The starting design is a helical minibinder of 83 residues, modelled against a phage portal protein from Bacillota, possibly a single domain of it.

Target sequence: MDIFLSINNREQVIQLPVVPSEFRIPNPQNHETFTTINQGDIRLIGKRGLQTITIDSFFPSKDYPFLRSRQYWGWEYVDIIQSWIDREVPIRLIITNTPINMAVTIDDFEYGPRDGSGDVYYTLPLTEFKFIELKSRGV

Starting binder sequence: EDELDEFDDDELFDAFLEFAAEALRSGEASGEEREELDRLLTQVLTNPGLSVAEIFRQFRPTSPWFDRLVERVLERARRKRRA

Folding the sequences together gives this model.
Amino acid sequence: MDIFLSINNREQVIQLPVVPSEFRIPNPQNHETFTTINQGDIRLIGKRGLQTITIDSFFPSKDYPFLRSRQYWGWEYVDIIQSWIDREVPIRLIITNTPINMAVTIDDFEYGPRDGSGDVYYTLPLTEFKFIELKSRGV
Amino acid sequence: EDELDEFDDDELFDAFLEFAAEALRSGEASGEEREELDRLLTQVLTNPGLSVAEIFRQFRPTSPWFDRLVERVLERARRKRRA
Repeated sequence: MDIFLSINNREQVIQLPVVPSEFRIPNPQNHETFTTINQGDIRLIGKRGLQTITIDSFFPSKDYPFLRSRQYWGWEYVDIIQSWIDREVPIRLIITNTPINMAVTIDDFEYGPRDGSGDVYYTLPLTEFKFIELKSRGV
Repeated sequence: EDELDEFDDDELFDAFLEFAAEALRSGEASGEEREELDRLLTQVLTNPGLSVAEIFRQFRPTSPWFDRLVERVLERARRKRRA
């Protein structure tokens, strides 16, 4: 299982160097009015909402045997992700060996050192982005 | 196959990602097929300097499922153009 982030299809692709050992996708509860077949509106509780995924990990500043990628180091990842945030467009989250492939927005990217190692620890909260389709598929 | 050349790289990439997600969700890709799909997807994502078509042509499949994979990706690319 590997985690990839990309912008503008494959203009730039990064592989997260340290994959979290645990991964949960919270499905935020939206209270929406809906129609029942027999009773008017149906309320969808906890089943409709944009998916959010929070990644808590670190960008290594030195080589470790468990690294998934060695293309970039430490603050270089931060610079890349910040440059994507500055472009103000959605990015793509792909988690291999899972059906997760979706456009996301970056909510609050937090990062910083935790100790003297030089490793950059981060929290990357991602929220599903759905493109608004302005016209049906024509047929 | 020459139909791969009819689509630009972004079209093939989007179609491939959509197929991969659906194949895993539906259970169509399981066992060795899932491992083969994961290997192919990783090659596409780790080699953005190569087109999806080039990667598909040089891919060394372990089963005949790959021929069906390519056709399914092309079907999705054709469908997306009509939308």

The binder rests mainly on helices 2 and 3. Its Leu17 and Leu45 lie against strands bearing target Phe4, Ile94 and Asn101. On one side, binder Asp9, Asp10, Phe13 and several backbone groups surround the target loop carrying Asn9 and Arg10. On the other, binder Ala21, Leu24, Arg25, Arg34, Asp38 and Leu41 meet the target loop from Thr96 to Pro99.

Every structure and every effect on binding described here is computed, not measured. Each step mutates the baseline, the best design so far.

## Step 1: L17R+V52D

Binder Leu17 packs against target Ile94 and Asn101, while Val52 grazes target Arg10. Under L17R+V52D, the predicted interface becomes far weaker. No reliable pose emerges. Placing a charge against nonpolar Ile94 may be costly, but either mutation could be responsible.

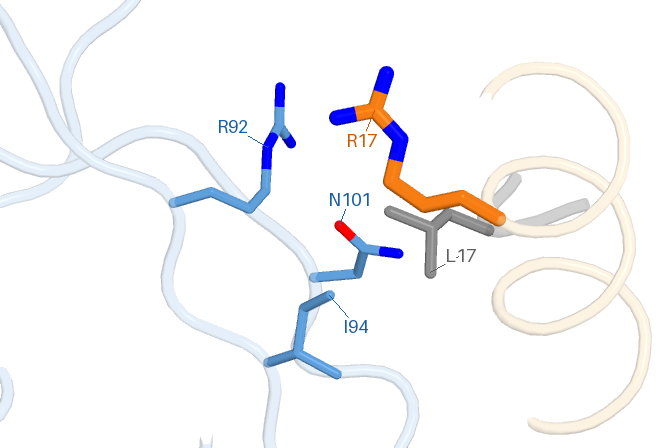
L17R near target Arg92, Ile94 and Asn101, with the old side chain gray, the new one orange and target residues blue. These views use one predicted model apiece and draw its polar contacts as dashes; the description keeps to bonds found in a majority of the models.

## Step 2: V44N+L45V

Binder Val44 lies against target Arg10 and hydrogen-bonds to it through the backbone; Leu45 contacts target Phe4 and Ile94. With V44N+L45V, the binder is predicted to bind much more loosely. Its placement becomes uncertain. Both replacements reduce nonpolar surface and suit a helix less well, which may undermine helix 3.

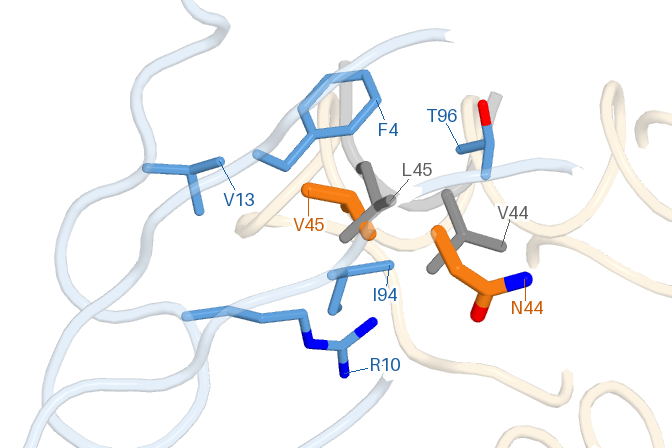
V44N and L45V with target Phe4, Arg10, Val13, Ile94 and Thr96.

## Step 3: E18H+R25M+P48F

Binder Arg25 rests on target Pro99, Glu18 brushes target Asn101, and Pro48 skims target Arg10 and Val13. E18H+R25M+P48F greatly weakens predicted binding. Without a dependable pose, the cause is unclear, though losing proline could loosen the binder loop beside target Arg10.

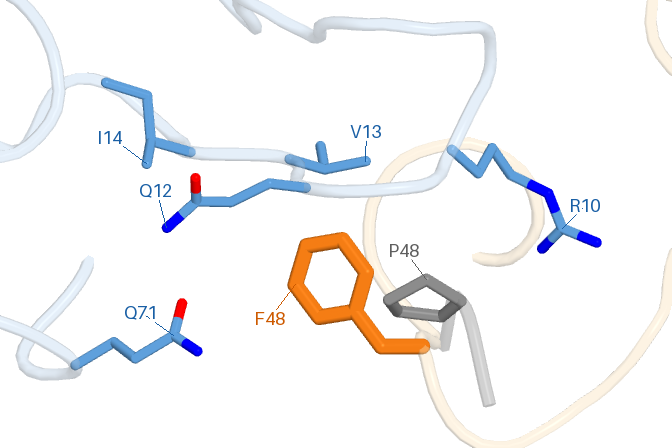
P48F, laid onto the earlier pose, near target Arg10, Gln12 and Val13.

## Step 4: D10E+F13I

Binder Asp10 hydrogen-bonds to target Asn9, and Phe13 lies against target Asn9 and Arg10. The computed affinity of D10E+F13I trails the baseline by a wide margin. The complex cannot be modelled with confidence. Isoleucine may be a poor substitute for a flat ring against these polar side chains.

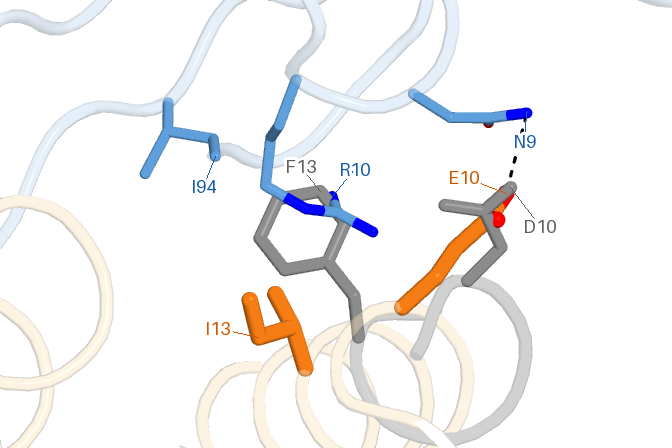
D10E and F13I with target Asn9, Arg10 and Ile94.

## Step 5: A21S+L24W

Binder Ala21 touches target Pro99, and Leu24 spans target Asn97, Thr98 and Pro99. Under A21S+L24W, the predicted interface becomes stronger, and this variant becomes the baseline.

Ser21 keeps the Pro99 contact and hydrogen-bonds to its backbone. Trp24 covers target Thr96 through Thr98 and hydrogen-bonds to Asn97, while binder Arg34 loses its bond there. Binder Leu45 also reaches target Val13. Side chains that both pack and donate hydrogen bonds plausibly suit this polar target loop, although neither mutation is tested alone.

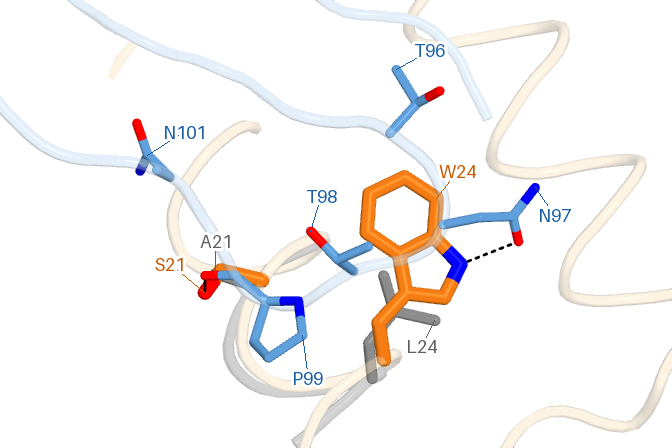
A21S and L24W along target Thr96 to Pro99 and Asn101.

## Step 6: D10E+L45F

Binder Asp10 bonds to target Asn9, and Leu45 sits against target Phe4, Val13 and Ile94. Carrying D10E+L45F, the binder is expected to bind much more loosely. Phe45 keeps the same partners, but Glu10 touches Asn9 without bonding, and binder Trp24 loses its hold on target Thr96 and its bond to Asn97. The larger ring may shift how the binder seats.

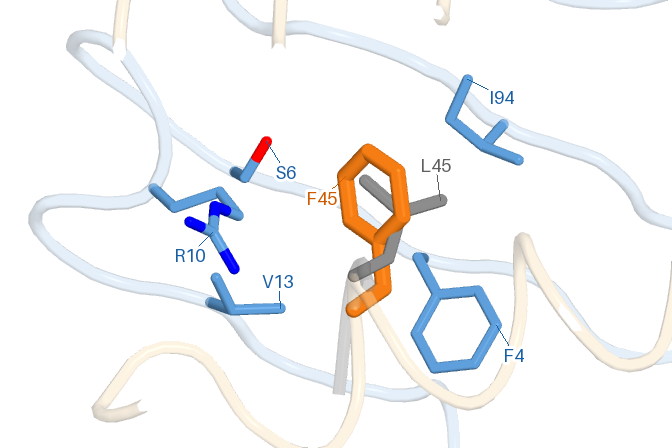
L45F, with the old binder laid onto the new pose, near target Phe4, Val13 and Ile94.

## Step 7: D9E+L45I

Binder Asp9 forms a salt bridge with target Arg10, while Leu45 occupies the nonpolar patch around target Phe4. D9E+L45I sharply weakens modelled binding. The bridge survives, and Ile45 keeps the patch and adds Arg10. However, binder Leu17 leaves target Ile94 and Ser21 loses its hydrogen bond, suggesting that even conservative replacements can disturb the fit.

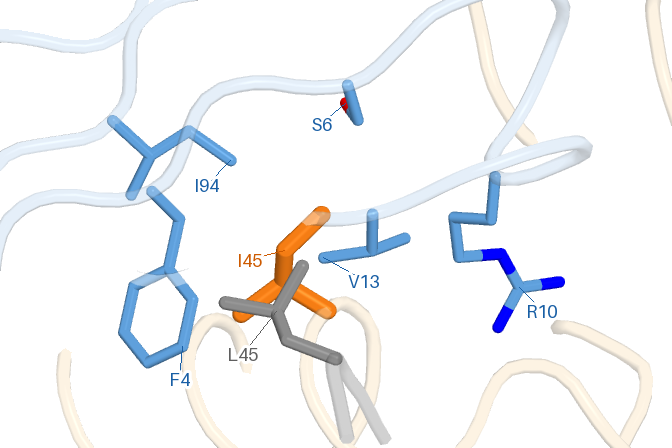
L45I with target Phe4, Arg10, Val13 and Ile94.

## Step 8: L17A+L45A+I55D

Binder Leu17 and Leu45 both contact target Ile94, and Ile55 is at the fringe of target Arg10. The predicted affinity of L17A+L45A+I55D falls far below the baseline. No trustworthy pose is found. The alanines probably leave the nonpolar centre underfilled, and Asp55 may also disturb the binder's fold.

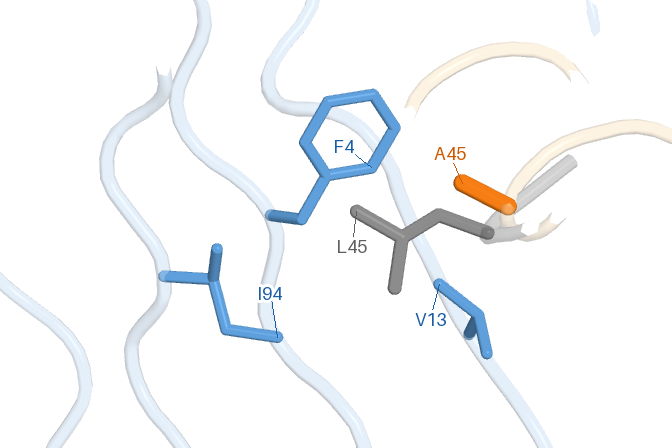
L45A, laid onto the earlier pose, with target Phe4, Val13 and Ile94.

## Step 9: D38R+N47P

Binder Asp38 hydrogen-bonds to target Thr96 and Asn97 but lies near the like charge of target Asp2. The backbone of binder Asn47 bonds to target Arg10. Under D38R+N47P, the computed interface becomes far weaker.

Arg38 gains a salt bridge with Asp2, and Pro47 touches target Val13, but the old hydrogen bonds vanish at both positions. Binder Leu41 and Thr46 also lose their packing. The new charge pair apparently cannot offset these losses.

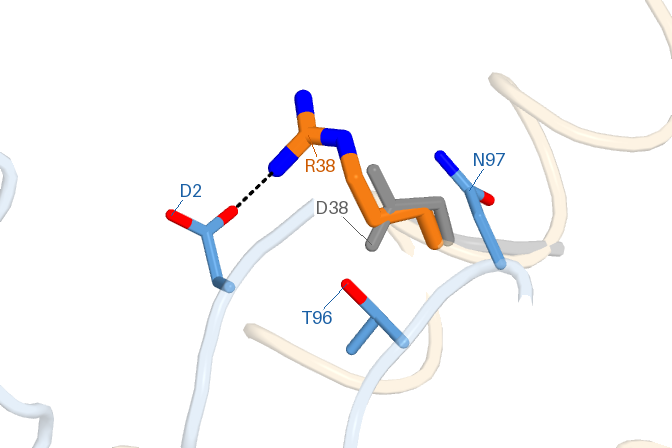
D38R with target Asp2, Thr96 and Asn97.

## Step 10: L45Q+I55M

Binder Leu45 contacts target Phe4, Val13 and Ile94; Ile55 only grazes target Arg10. With L45Q+I55M, the binder is predicted to hold much more loosely. It adopts another pose, where Gln45 retains only Val13 and Met55 makes no lasting contact. A polar amide probably suits this hydrophobic patch poorly.

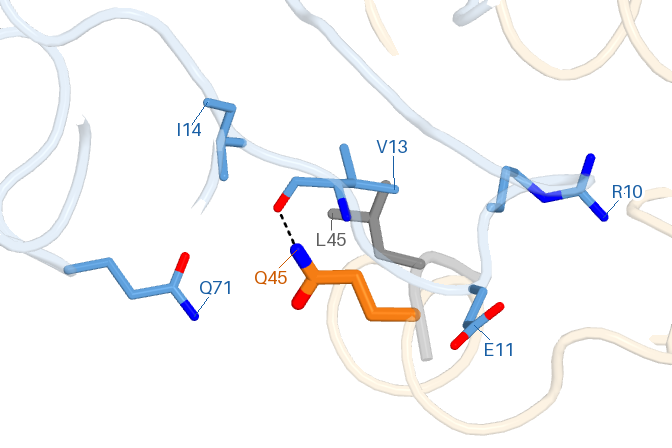
L45Q, with the old binder laid onto the new pose, near target Arg10, Glu11 and Val13.

## Step 11: D9I+L17N+S21M

Binder Asp9 pairs with target Arg10, Leu17 packs against target Ile94 and Asn101, and Ser21 bonds to target Pro99. D9I+L17N+S21M weakens predicted binding. Asn17 hydrogen-bonds to Asn101 and Met21 packs there, but the salt bridge and the bonds from binder positions 21 and 24 disappear. The new contacts seem only partial compensation.

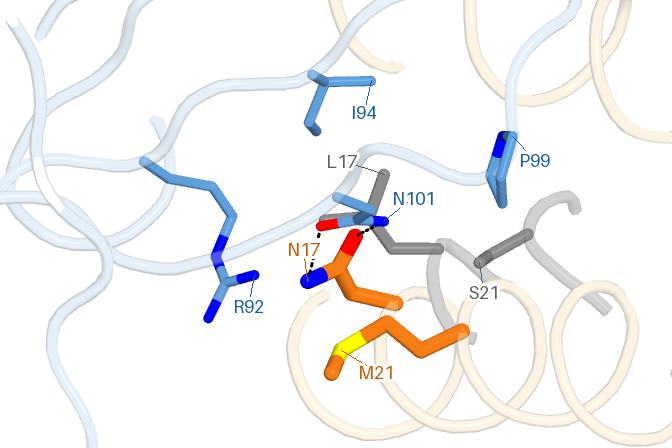
L17N and S21M with target Arg92, Ile94, Pro99 and Asn101.

## Step 12: F13E+W24D+D38S

Binder Phe13 lies on target Asn9 and Arg10, while Trp24 and Asp38 engage target Thr96 and Asn97. The expected affinity of F13E+W24D+D38S trails far behind the baseline. Glu13 adds a salt bridge to Arg10, but Asp24 touches only target Pro99 and Ser38 scarcely reaches the loop. Reduced coverage of that loop is a likely cost.

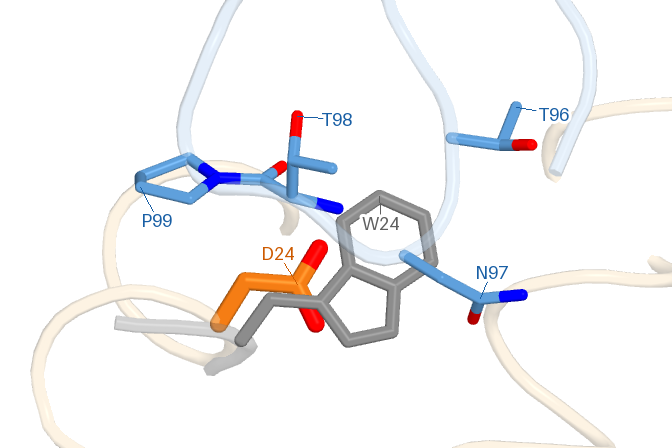
W24D beside target Thr96 to Pro99.

## Step 13: F13Q+D14S+P48N

Binder Phe13 and Pro48 both lie against target Arg10, Phe13 also meets target Asn9, and Asp14 has no stable partner. Under F13Q+D14S+P48N, the predicted interface becomes far weaker. The pose is unreliable. As in earlier variants at positions 13 and 48, losing the rings around Arg10 may matter.

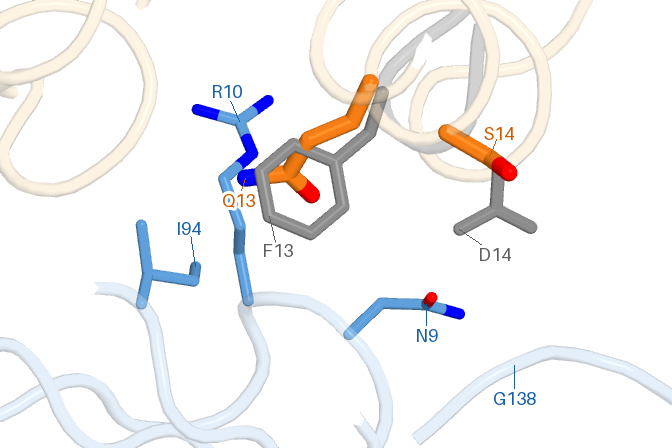
F13Q and D14S, laid onto the earlier pose, near target Asn9, Arg10 and Ile94.

## Step 14: D8E+V52D

Binder Asp8 makes no lasting target contact, and Val52 brushes target Arg10. With D8E+V52D, the binder is modelled to bind much more loosely. Glu8 stays unengaged. Asp52 forms a salt bridge with Arg10, while binder Asp9 loses its own and Val44 loses its packing there. The added acid may compete for the arginine, which could also contribute in step 1.

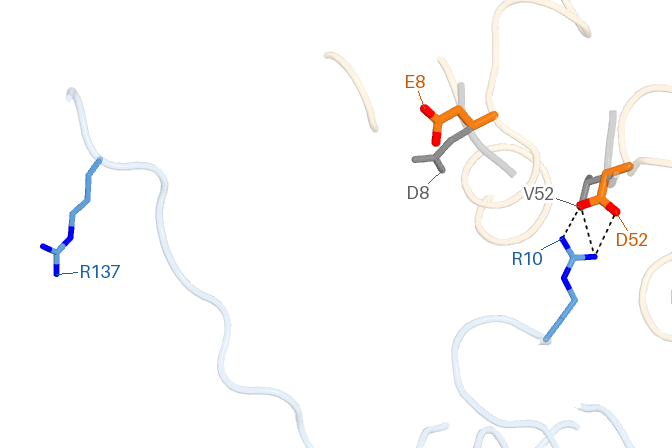
D8E and V52D with target Arg10 and Arg137.

## Step 15: D2P+E6L+D14E

Binder Asp2 and Glu6, in helix 1, and Asp14, in helix 2, all lack steady target contacts. D2P+E6L+D14E strengthens predicted binding and is carried into the baseline. Pro2 and Leu6 remain unengaged, and Glu14 just reaches target Asn9. These contacts do not explain the gain; reduced negative charge or steadier helices might.

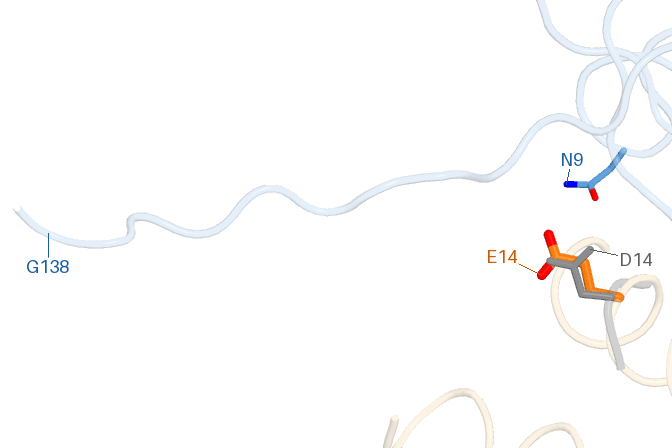
D14E near target Asn9 and Gly138.

## Step 16: E1S+E18D+D38T

Binder Glu1 is unengaged, Glu18 grazes target Asn101, and Asp38 bonds to target Thr96 near target Asp2. The computed affinity of E1S+E18D+D38T roughly equals that of the baseline, which is retained. Positions 1 and 18 interact as before, and Thr38 only skims target Thr96 and Asn97. Relief of charge repulsion may balance the lost hydrogen bond.

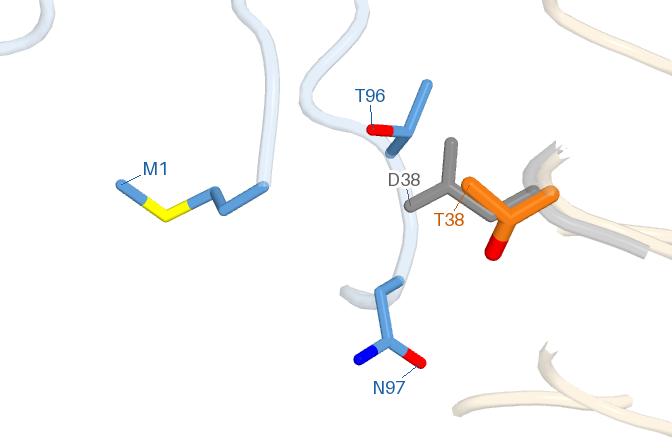
D38T with target Met1, Thr96 and Asn97.

## Step 17: D10E+T46R+L50E

Binder Asp10 touches target Asn9, Thr46 rests on target Phe4, and the Leu50 backbone bonds to target Arg10. Under D10E+T46R+L50E, the predicted interface is neither clearly stronger nor weaker, so the baseline stays.

Glu10 and Glu50 preserve those contacts. Arg46 trades Phe4 for hydrogen bonds to target Gln15 and the Arg68 backbone, and binder Glu14 pairs with target Arg92, without net benefit. Tolerance of D10E here suggests that F13I and L45F were the main liabilities in steps 4 and 6.

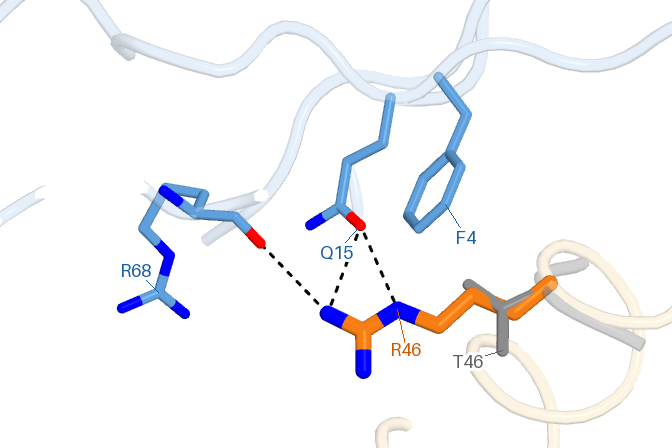
T46R with target Phe4, Gln15 and Arg68.

## Step 18: E18Q+R25D+L41R

Binder Glu18 is marginal to target Asn101, Arg25 lies on target Pro99, and Leu41 packs against target Thr96. With E18Q+R25D+L41R, the binder is expected to bind more loosely. In an altered pose, Gln18 bonds to target Asn97, Asp25 pairs with target Arg68, and Arg41 bonds to target Gln15. These polar contacts apparently do not make up for the original packing.

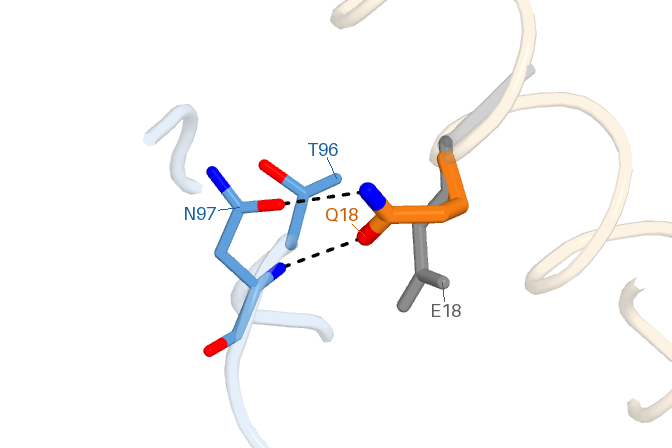
E18Q, with the old binder laid onto the new pose, near target Thr96 and Asn97.

## Step 19: L17M+E18D

Binder Leu17 now contacts target Arg92, Ile94 and Asn101, while Glu18 skims Asn101. L17M+E18D leaves predicted binding about the same and is not adopted. Met17 retains only Arg92, and Asp18 is unengaged. Binder Ser21 leaves target Pro99, but Glu14 and Asp38 gain hydrogen bonds to target Asn9 and Asn97, respectively, perhaps compensating.

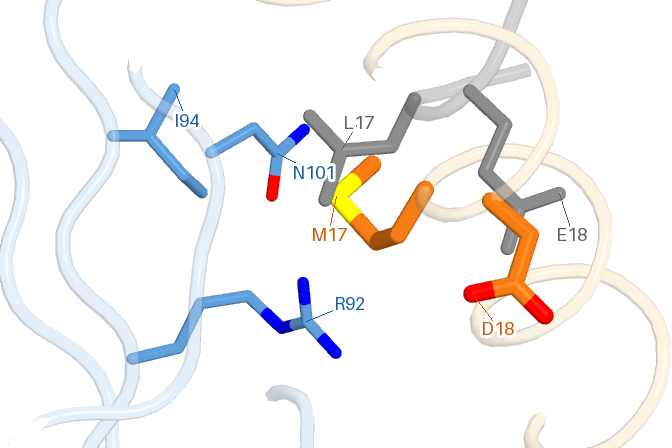
L17M and E18D with target Arg92, Ile94 and Asn101.

## The resulting design

The best design comes from step 15 and carries D2P+E6L+D14E+A21S+L24W. Its interface is modelled with confidence, and its predicted binding is far better than that of the start.

Final binder sequence: EPELDLFDDDELFEAFLEFASEAWRSGEASGEEREELDRLLTQVLTNPGLSVAEIFRQFRPTSPWFDRLVERVLERARRKRRA

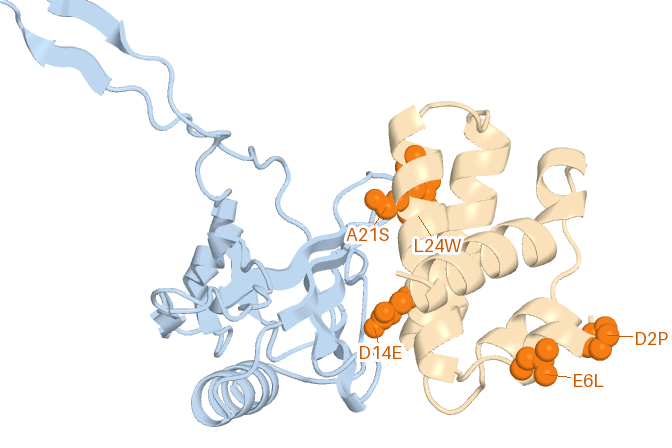
The final complex, with the target pale blue, the binder pale orange and side chains that differ from the start as orange spheres.

## What the predictions favor

Because mutations always come in groups, preferences at single positions remain inferences. Against target Phe4, Val13 and Ile94, the predictions favor leucine at binder position 45: every variant replacing it, whether with a smaller, larger, isomeric or polar residue, fares far worse. Neighbouring position 17 appears to need a sizeable nonpolar side chain, leucine or methionine.

Around target Asn9 and Arg10, they favor the acid of binder Asp9, the rings of Phe13 and Pro48, and backbone hydrogen bonds from positions 44, 47 and 50. Along target Thr96 to Pro99, they favor binder Ser21 and Trp24, which combine packing with hydrogen bonding, supported by Arg25 and Leu41. Binder position 38 accepts aspartate or threonine, and positions 10, 46 and 50 tolerate some change.

The predictions argue against charged or polar residues in the nonpolar centre, proline at position 47 and an acid at position 52. A new salt bridge is not expected to help when it comes at the cost of established packing and hydrogen bonds.